How can a nanobody cover a surface where greasy methionines, leucines and aromatic rings sit among charged side chains, hydroxyls and exposed backbone? Nonpolar groups gain from burial, while polar groups need partners to replace the water they lose. This is the problem posed by the UPF0250 protein GBM95_00095 from Sutterella.

Target sequence: MTEAEKKDVVTIDSEVVQDKESEQLKEAVEQSEALMKFPMEFPIKVMGDASPSFPKEIIGITKSHFEDFDEKNVAVTWSRTRKYQCVTITVTARSREQLDDMYRALTACPMVKYAL

Starting nanobody: EVQLLESGGGLVQPGGSLRLSCAASGFTFLQDAMSWVRQAPGKGPEWVSGINGFLSRTYYADSVKGRFTISRDNSKNTLYLQMNSLRAEDTAVYYCARGASIDGVPFFDYRGQGTLVTVSS

Folding the sequences together gives this model.
């Protein structure tokens, strides 16, 4: 396991709290999956440092994961000081795996602080 | 119309525990990120914890990491905050909010009326 993977585990999960948090996360994911009926409209909220390129980057990632994505279904808002942007993209999700892959790509993007 | 109603606050001694609840209605709860925000007397609001709706990934402020646990029950449209090892500095009104905050900069569109937590000997 690389130093980055070790830090990622610590960032997401801590030692003792990590075990409890991981169990609670697994249960929450299973519960949410049981309530999801695909295909469904799903708004994905992505937050990061404000820049002209941030919404464009998020749209690009979205197109590579959702073939039927309509770029007109994008909303951009800013924090009060305009330091941060929230890009909301509404997609037609056809499976849990499709959403998992999308969130993984968003989390890997350096411009993204939160994918919600 | 969006409604968020917090409950579960009270008086607790240092080292004690409380569990806060937030009943949500008027929106598709499972699709939205939710947060807990607190405001101590005479201070500005402080984001405490957040959870996304889809993956239920959790996020915590450094000040509460390891002590607080956010969770949600999407079948009951309810958000929770389990607070353990409480300290006097955790005394605040705790708000349930729809959205997230980055470095104290809010992206909330709705907030509840709050529930008071007092940690005192």
């Amino acid at each position: 396991m690389t130093e980055a993977e070790k830090k990622d585990v610590v960032t997401i999960d801590s030692e003792v709290v990590q075990d409890k948090e991981s169990e609670q996360l697994k249960e929450a994911v299973e519960q949410s999956e049981a309530l999801m009926k695909f295909p469904m409209e799903f708004p994905i909220k992505v937050m990061g440092d404000a820049s002209p390129s941030f919404p464009k980057e998020i749209i690009g990632i979205t197109k590579s994961h959702f073939e039927d994505f309509d770029e007109k279904n994008v909303a951009v808002t800013w924090s009060r000081t305009r330091k941060y942007q929230c890009v909301t993209i509404t997609v037609t999700a056809r499976s849990r795996e499709q959403l998992d892959d999308m969130y993984r790509a968003l989390t890997a993007c350096p411009m993204v602080k939160y994918a919600l | 119309e969006v409604q968020l109603l917090e409950s579960g606050g009270g008086l607790v001694q240092p080292g004690g525990s409380l569990r806060l609840s937030c009943a949500a209605s008027g929106f598709t709860f499972l699709q939205d990120a939710m947060s807990w925000v607190r405001q101590a007397p005479g201070k500005g609001p402080e984001w405490v914890s957040g959870i996304n709706g889809f993956l239920s990934r959790t996020y915590y402020a450094d000040s509460v990491k390891g002590r607080f646990t956010i969770s949600r029950d999407n079948s009951k449209n309810t958000l929770y905050l389990q607070m353990n090892s409480l300290r006097a500095e955790d005394t605040a009104v705790y708000y349930c909010a729809r959205g997230a905050s980055i470095d104290g900069v809010p992206f909330f569109d709705y907030r509840g009326q709050g529930t008071l937590v007092t940690v005192s000997s």

Every structure and outcome here is predicted, and none rests on a binding measurement. Each candidate is made from the running best and ranked against it. Numbering is sequential along each chain and follows no antibody scheme.

## Candidate 1: D103L

The binder's Asp103, in CDR3, rests against the target's Tyr84 and hydrogen-bonds to it. How does D103L affect recognition of the target?

Result: Predicted recognition suffers, and the starting design stays. No reliable binding arrangement emerges. Leucine's side chain cannot accept a hydrogen bond, which may explain the decline.

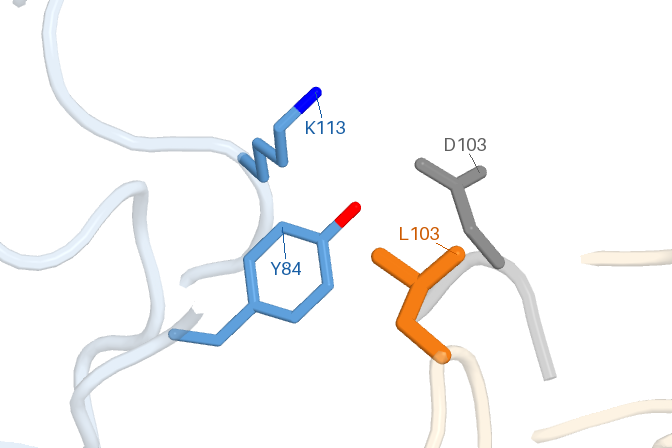
D103L overlaid on the earlier pose, with the old side chain gray, the new one orange and target Tyr84 and Lys113 blue. In every panel, a dashed line is a polar contact in that particular model; a bond that most other predictions lack is treated as absent in the text.

## Candidate 2: F107M

Phe107 in CDR3 lies against the target's Met47, Trp78, Ser79, Tyr84, Gln85 and Cys86. In what direction, if any, does F107M move binding?

Result: Predicted binding stays about where it is, and the edit is not kept. Methionine retains only Cys86, but the binder shifts and its CDR2 makes new contacts, including a hydrogen bond from Tyr59 to the backbone of target Ala115. These may offset the losses.

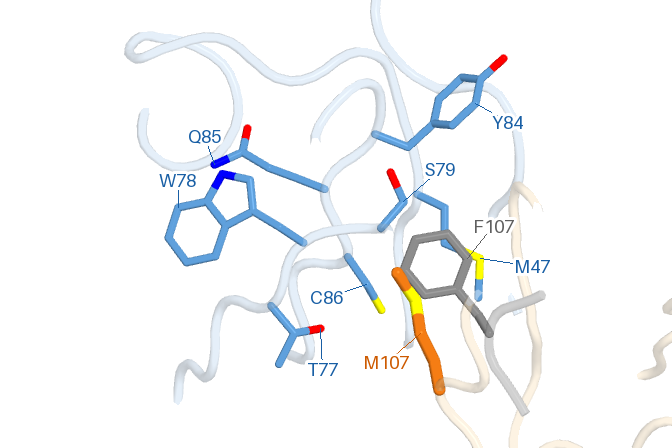
F107M with target Met47, Trp78, Tyr84 and Cys86.

## Candidate 3: F54Q

Phe54 in CDR2 nestles among the target's Met36, Phe42, Arg96, Leu99 and Tyr103. Would F54Q be expected to raise or lower binding?

Result: Lower it, by prediction, so phenylalanine stays. The variant cannot be placed on the target with confidence. A polar amide is probably a poor substitute for a ring in this largely nonpolar pocket.

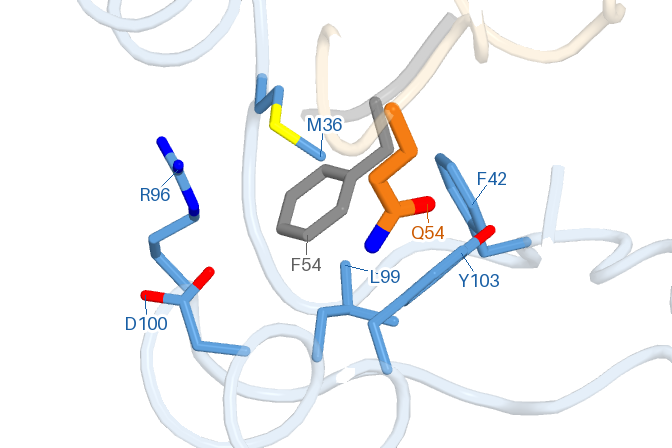
F54Q overlaid on the earlier pose, with target Met36, Phe42, Leu99 and Tyr103.

## Candidate 4: V105E

Val105 in CDR3 touches the target's Ser79 and Tyr84. Is the V105E variant a stronger or weaker binder than the running best?

Result: Far stronger in the prediction, and it becomes the running best. Glutamate keeps both contacts and hydrogen-bonds to the side chains of target Ser79 and Thr81 and the backbone of Arg80 and Thr81. This loop's hydroxyls and amides appear well arranged to hold a carboxylate. The binder also shifts, and its Arg57 and Tyr59 gain hydrogen bonds to the target's backbone.

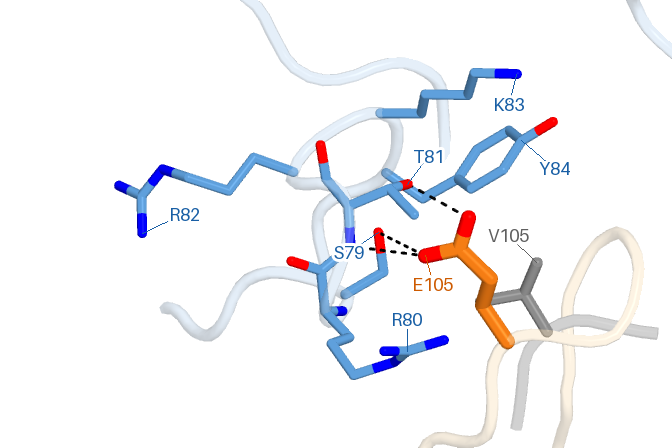
V105E with target Ser79, Arg80, Thr81 and Tyr84.

## Candidate 5: I102V

Ile102 in CDR3 sits against the target's Met47, Tyr84 and Tyr114. Up, down or flat: binding after I102V?

Result: Down, as modelled, so isoleucine stays. Valine reaches the same residues plus target Lys113, so the local contacts do not explain the drop. The smaller side chain may fill the space less well, and binder Arg57 loses its hydrogen bond to the backbone of target Tyr103.

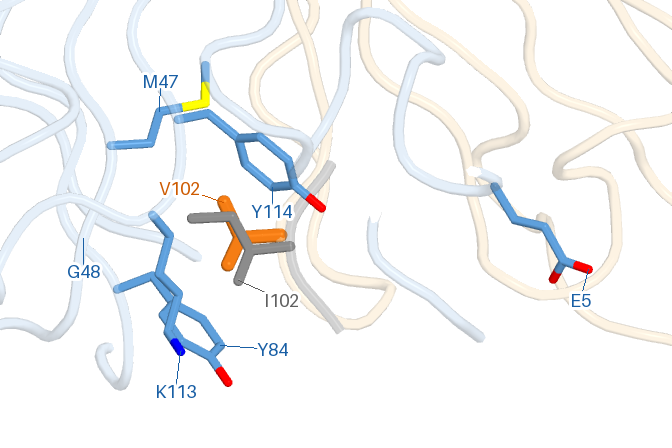
I102V with target Met47, Tyr84, Lys113 and Tyr114.

## Candidate 6: A33D/E105D

Ala33 in CDR1 touches the target's Leu116, while binder Glu105 bonds to the target loop from Ser79 to Thr81. Does A33D/E105D damage the interface?

Result: Yes, predicted binding suffers greatly, and neither edit is kept. Both aspartates keep their predecessors' partners, but the binder moves and its Phe54 leaves target Leu99 and Tyr103. A charge beside leucine may be costly, or the shorter acid at 105 may pull the binder out of position.

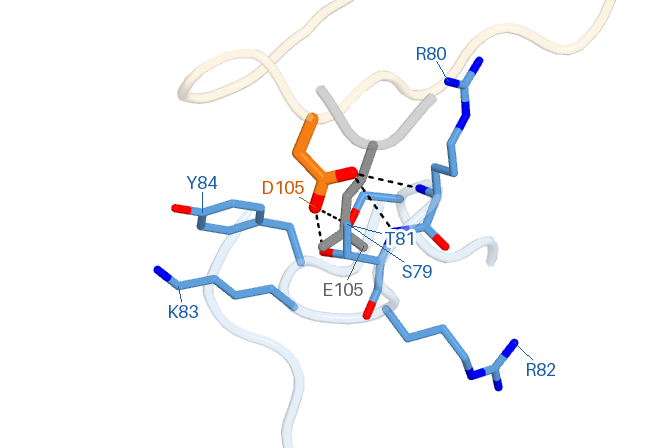
E105D with target Ser79, Arg80, Thr81 and Tyr84.

## Candidate 7: L55D/E105L

Leu55 in CDR2 touches the target's Val29, and binder Glu105 holds the target's Ser79 loop. What does L55D/E105L do to recognition?

Result: Predicted recognition suffers badly, with no dependable model of the complex, and the running best stands. Leucine cannot make glutamate's hydrogen bonds, and aspartate brings charge to a nonpolar contact. Either could be responsible.

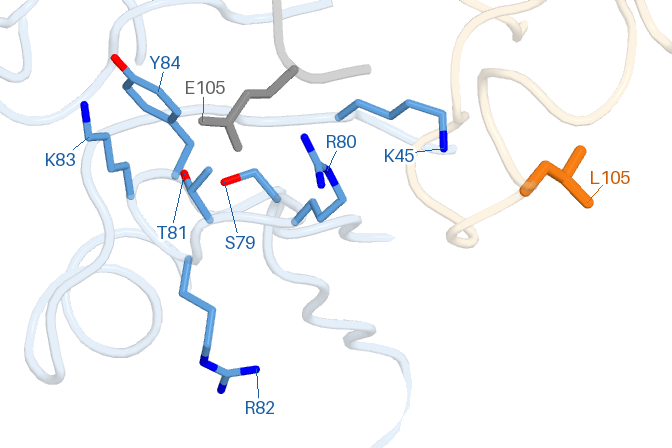
E105L overlaid on the earlier pose, with target Ser79, Arg80 and Thr81.

## Candidate 8: S101T

Ser101 in CDR3 only grazes the target's Tyr114. Which way, if any, does S101T move binding?

Result: Steeply downward in the prediction, so serine stays. The variant finds no convincing placement, and so slight a contact cannot explain why. Threonine's extra methyl group may disturb the shape of CDR3.

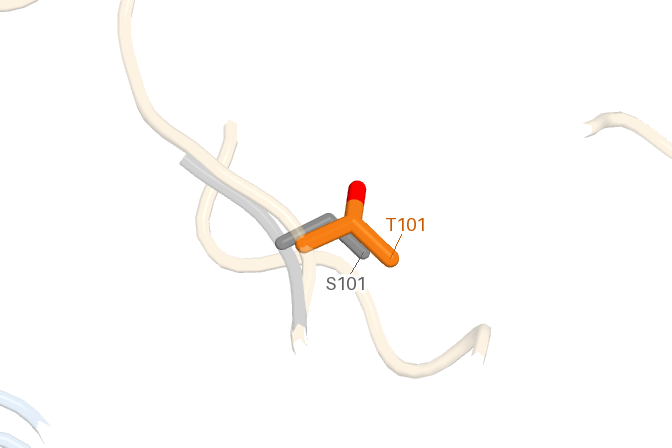
S101T, with no target residue close enough to be drawn.

## Candidate 9: D32S/G50M

Asp32 in CDR1, paired with the target's Lys45 in the starting design, has no consistent partner in the running best. Gly50 in CDR2 just brushes target Leu116. Should D32S/G50M raise or lower binding?

Result: It is expected to raise it, and both edits carry forward. Met50 lies against target Tyr114 and Leu116, Ser32 remains unpartnered, and binder Ile102 reaches target Gly48. Methionine plausibly fills a nonpolar gap, though removing an idle charge may help too, and neither edit is tested alone.

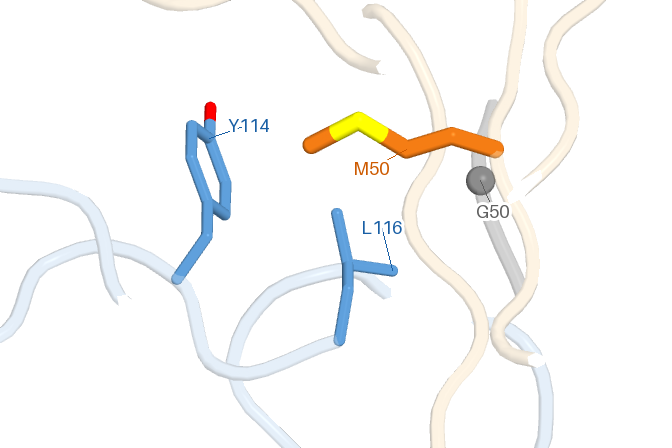
G50M with target Tyr114 and Leu116.

## Candidate 10: G53E/R57F

In CDR2, Gly53 skims the target's Ser32 and Phe42, while Arg57 lies along target Val9, Tyr103 and Thr107. Is G53E/R57F a stronger or weaker binder than the running best?

Result: Much weaker, as computed, and it is set aside. Glu53 meets target Phe42, while Phe57 keeps only a faint contact with Thr107. An acid against a nonpolar ring and the loss of arginine's long reach are both plausible costs.

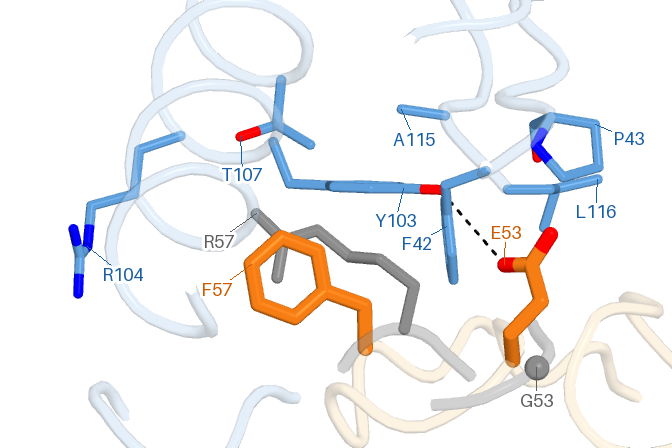
G53E/R57F with target Phe42, Tyr103 and Thr107.

## Candidate 11: L55Y/E105D

Binder Leu55 now touches the target's Ala28 and Val29, and binder Glu105 still grips the Ser79 loop. Binding after L55Y/E105D: up, down or flat?

Result: Far down in the prediction, so both edits are dropped. The binder shifts, and Tyr55 reaches target Arg96, Leu99, Asp100 and Tyr103, hydrogen-bonding to Asp100 and nearby backbone. Asp105 keeps the loop bonds, so these contacts do not explain the loss. Both candidates containing E105D shift and fare badly, which suggests that length matters at 105, although neither isolates the edit.

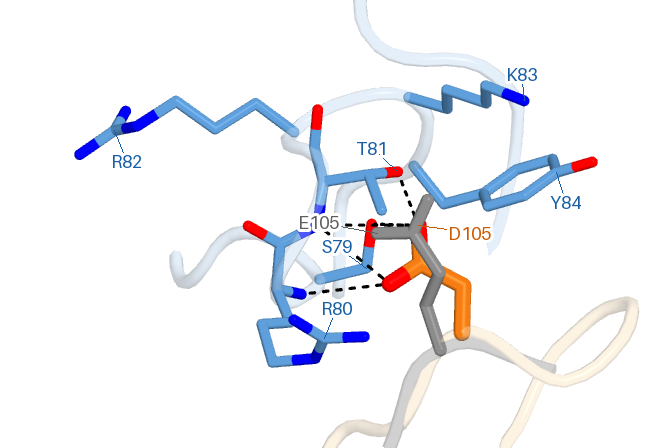
E105D beside target Ser79, Arg80, Thr81 and Tyr84.

## Candidate 12: F54L/S56V

Binder Phe54 occupies the pocket around target Met36, Phe42 and Tyr103, and nearby Ser56 scarcely reaches target Val9 and Tyr103. Would F54L/S56V harm the interface?

Result: Yes, binding is predicted to suffer, and the running best stands. Leu54 keeps only Phe42 from the pocket, though its backbone bonds to target Ser32, and Val56 meets target Ala28 and Val29. The binder shifts, and its Gln31 loses a hydrogen bond to the backbone of target Glu41. Leucine may be too small for the pocket, but valine could also drive the move.

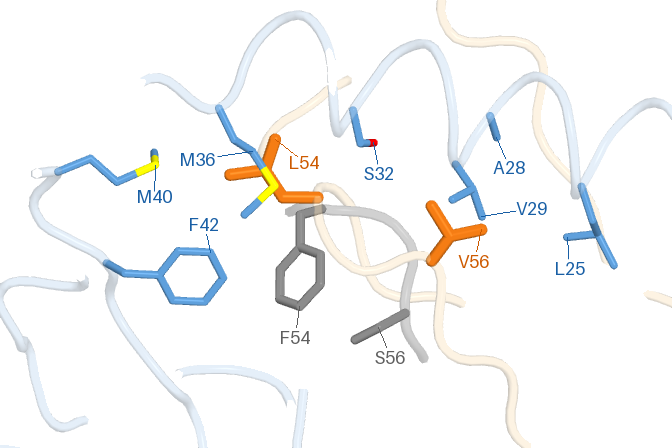
F54L/S56V with target Ala28, Val29, Ser32 and Phe42.

## Candidate 13: L55G

Leu55 in CDR2 leans on Ala28 and Val29 of a target helix. What is the effect of L55G on recognition?

Result: Predicted recognition improves, making this the running best. Gly55 only brushes target Leu25 and Val29. Binder Asn52 gains contact with target Tyr103, while binder Arg57 leaves target Val9. Less bulk, or glycine's backbone freedom, may let CDR2 settle more comfortably.

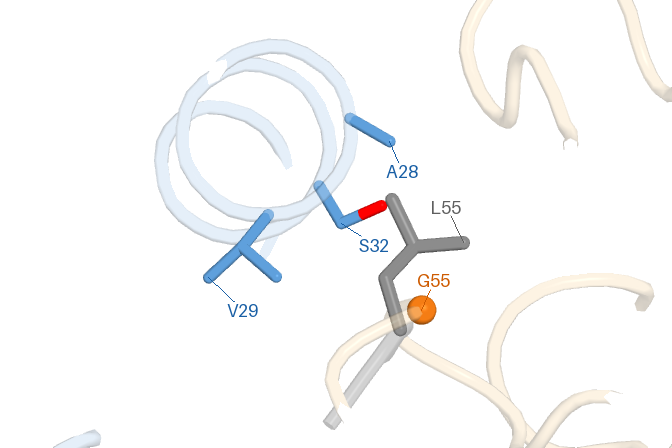
L55G with target Ala28, Val29 and Ser32.

## Candidate 14: I51Y

Ile51 in CDR2 has only a glancing contact with the target's Leu116. In which direction, if any, does I51Y take binding?

Result: Sharply downward, as modelled, so isoleucine stays. Tyrosine merely grazes target Ala28. The binder shifts, its Asn52 and Arg57 leave target Tyr103, and its Tyr59 loses the bond to target Ala115. The larger ring probably disturbs the support beneath CDR2.

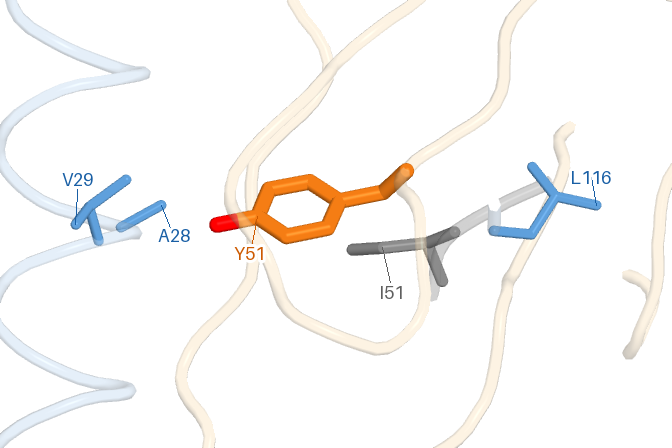
I51Y with target Ala28, Val29 and Leu116.

## Candidate 15: M50E/G53P

In CDR2, Met50 covers the target's Tyr114 and Leu116, and Gly53 lightly touches target Phe42. Is M50E/G53P likely to raise or lower binding?

Result: It is predicted to lower it greatly, and neither edit is kept. No trustworthy bound structure emerges. Glutamate would bring charge to a nonpolar patch and proline would restrict the loop's backbone, so either may contribute.

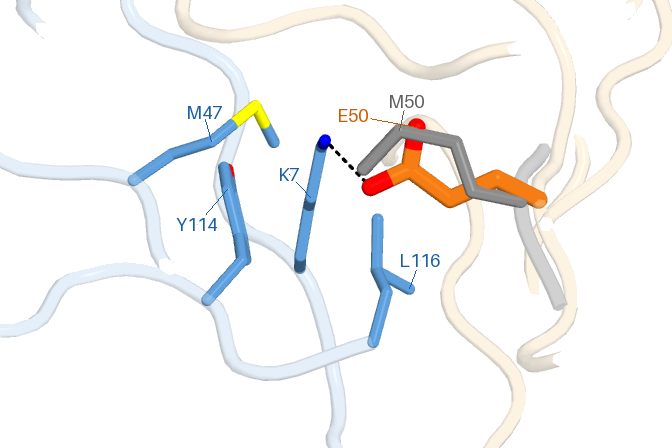
M50E with target Met47, Tyr114 and Leu116.

## Candidate 16: F54Y/Y59A

Binder Phe54 contacts the target's Met36, Phe42, Leu99 and Tyr103. Tyr59, also in CDR2, rests on target Tyr114 and Leu116 and bonds to the Ala115 backbone. Is F54Y/Y59A stronger or weaker than the running best?

Result: Neither; it is predicted to be about on par and is not adopted. Tyr54 keeps the pocket and adds hydrogen bonds to target Asp100, while Ala59 retains only Tyr114. A gain at one position may cancel a loss at the other.

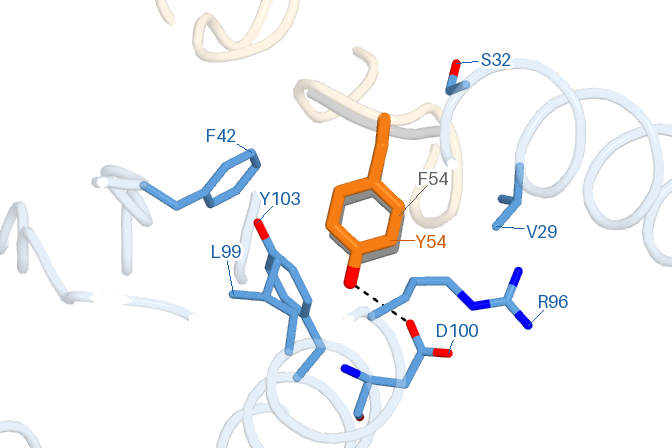
F54Y with target Phe42, Leu99, Asp100 and Tyr103.

## Which design ranks highest?

Candidate 13, carrying D32S/G50M/L55G/V105E, ranks far above the start and has a confidently predicted interface.

Final sequence: EVQLLESGGGLVQPGGSLRLSCAASGFTFLQSAMSWVRQAPGKGPEWVSMINGFGSRTYYADSVKGRFTISRDNSKNTLYLQMNSLRAEDTAVYYCARGASIDGEPFFDYRGQGTLVTVSS

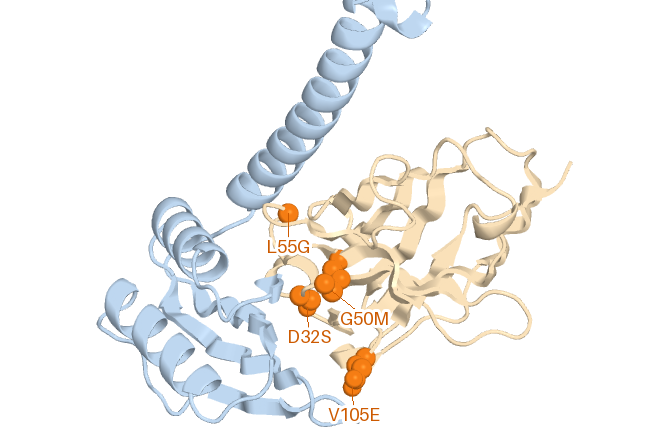
The final complex, with the target pale blue, the binder pale orange and side chains that differ from the start as orange spheres.

## What does this target want from a binder?

In CDR3, the predictions favor glutamate at 105, accepting hydrogen bonds from the target's Ser79 to Thr81 loop. They also favor Asp103 as a polar partner for target Tyr84, and isoleucine over valine at 102, against target Met47 and Tyr114. Binder Phe107 covers the adjoining strands, though methionine does about as well.

In CDR2, they favor an aromatic ring at 54 for the pocket lined by target Met36, Phe42, Leu99 and Tyr103, with glycine beside it at 55. Binder Met50, introduced together with Ser32, joins Tyr59 in covering target Tyr114 and Leu116, while binder Arg57 lies along target Tyr103 and Thr107.

The predictions argue against enlarging binder Ile51 or Ser101, although both hardly meet the target. With less certainty, because these edits come in pairs, they disfavor acids at binder positions 33, 50, 53 and 55, proline at 53, and aspartate or leucine at 105. Extra contacts seem to help most when the binder's loops can still reach their other partners.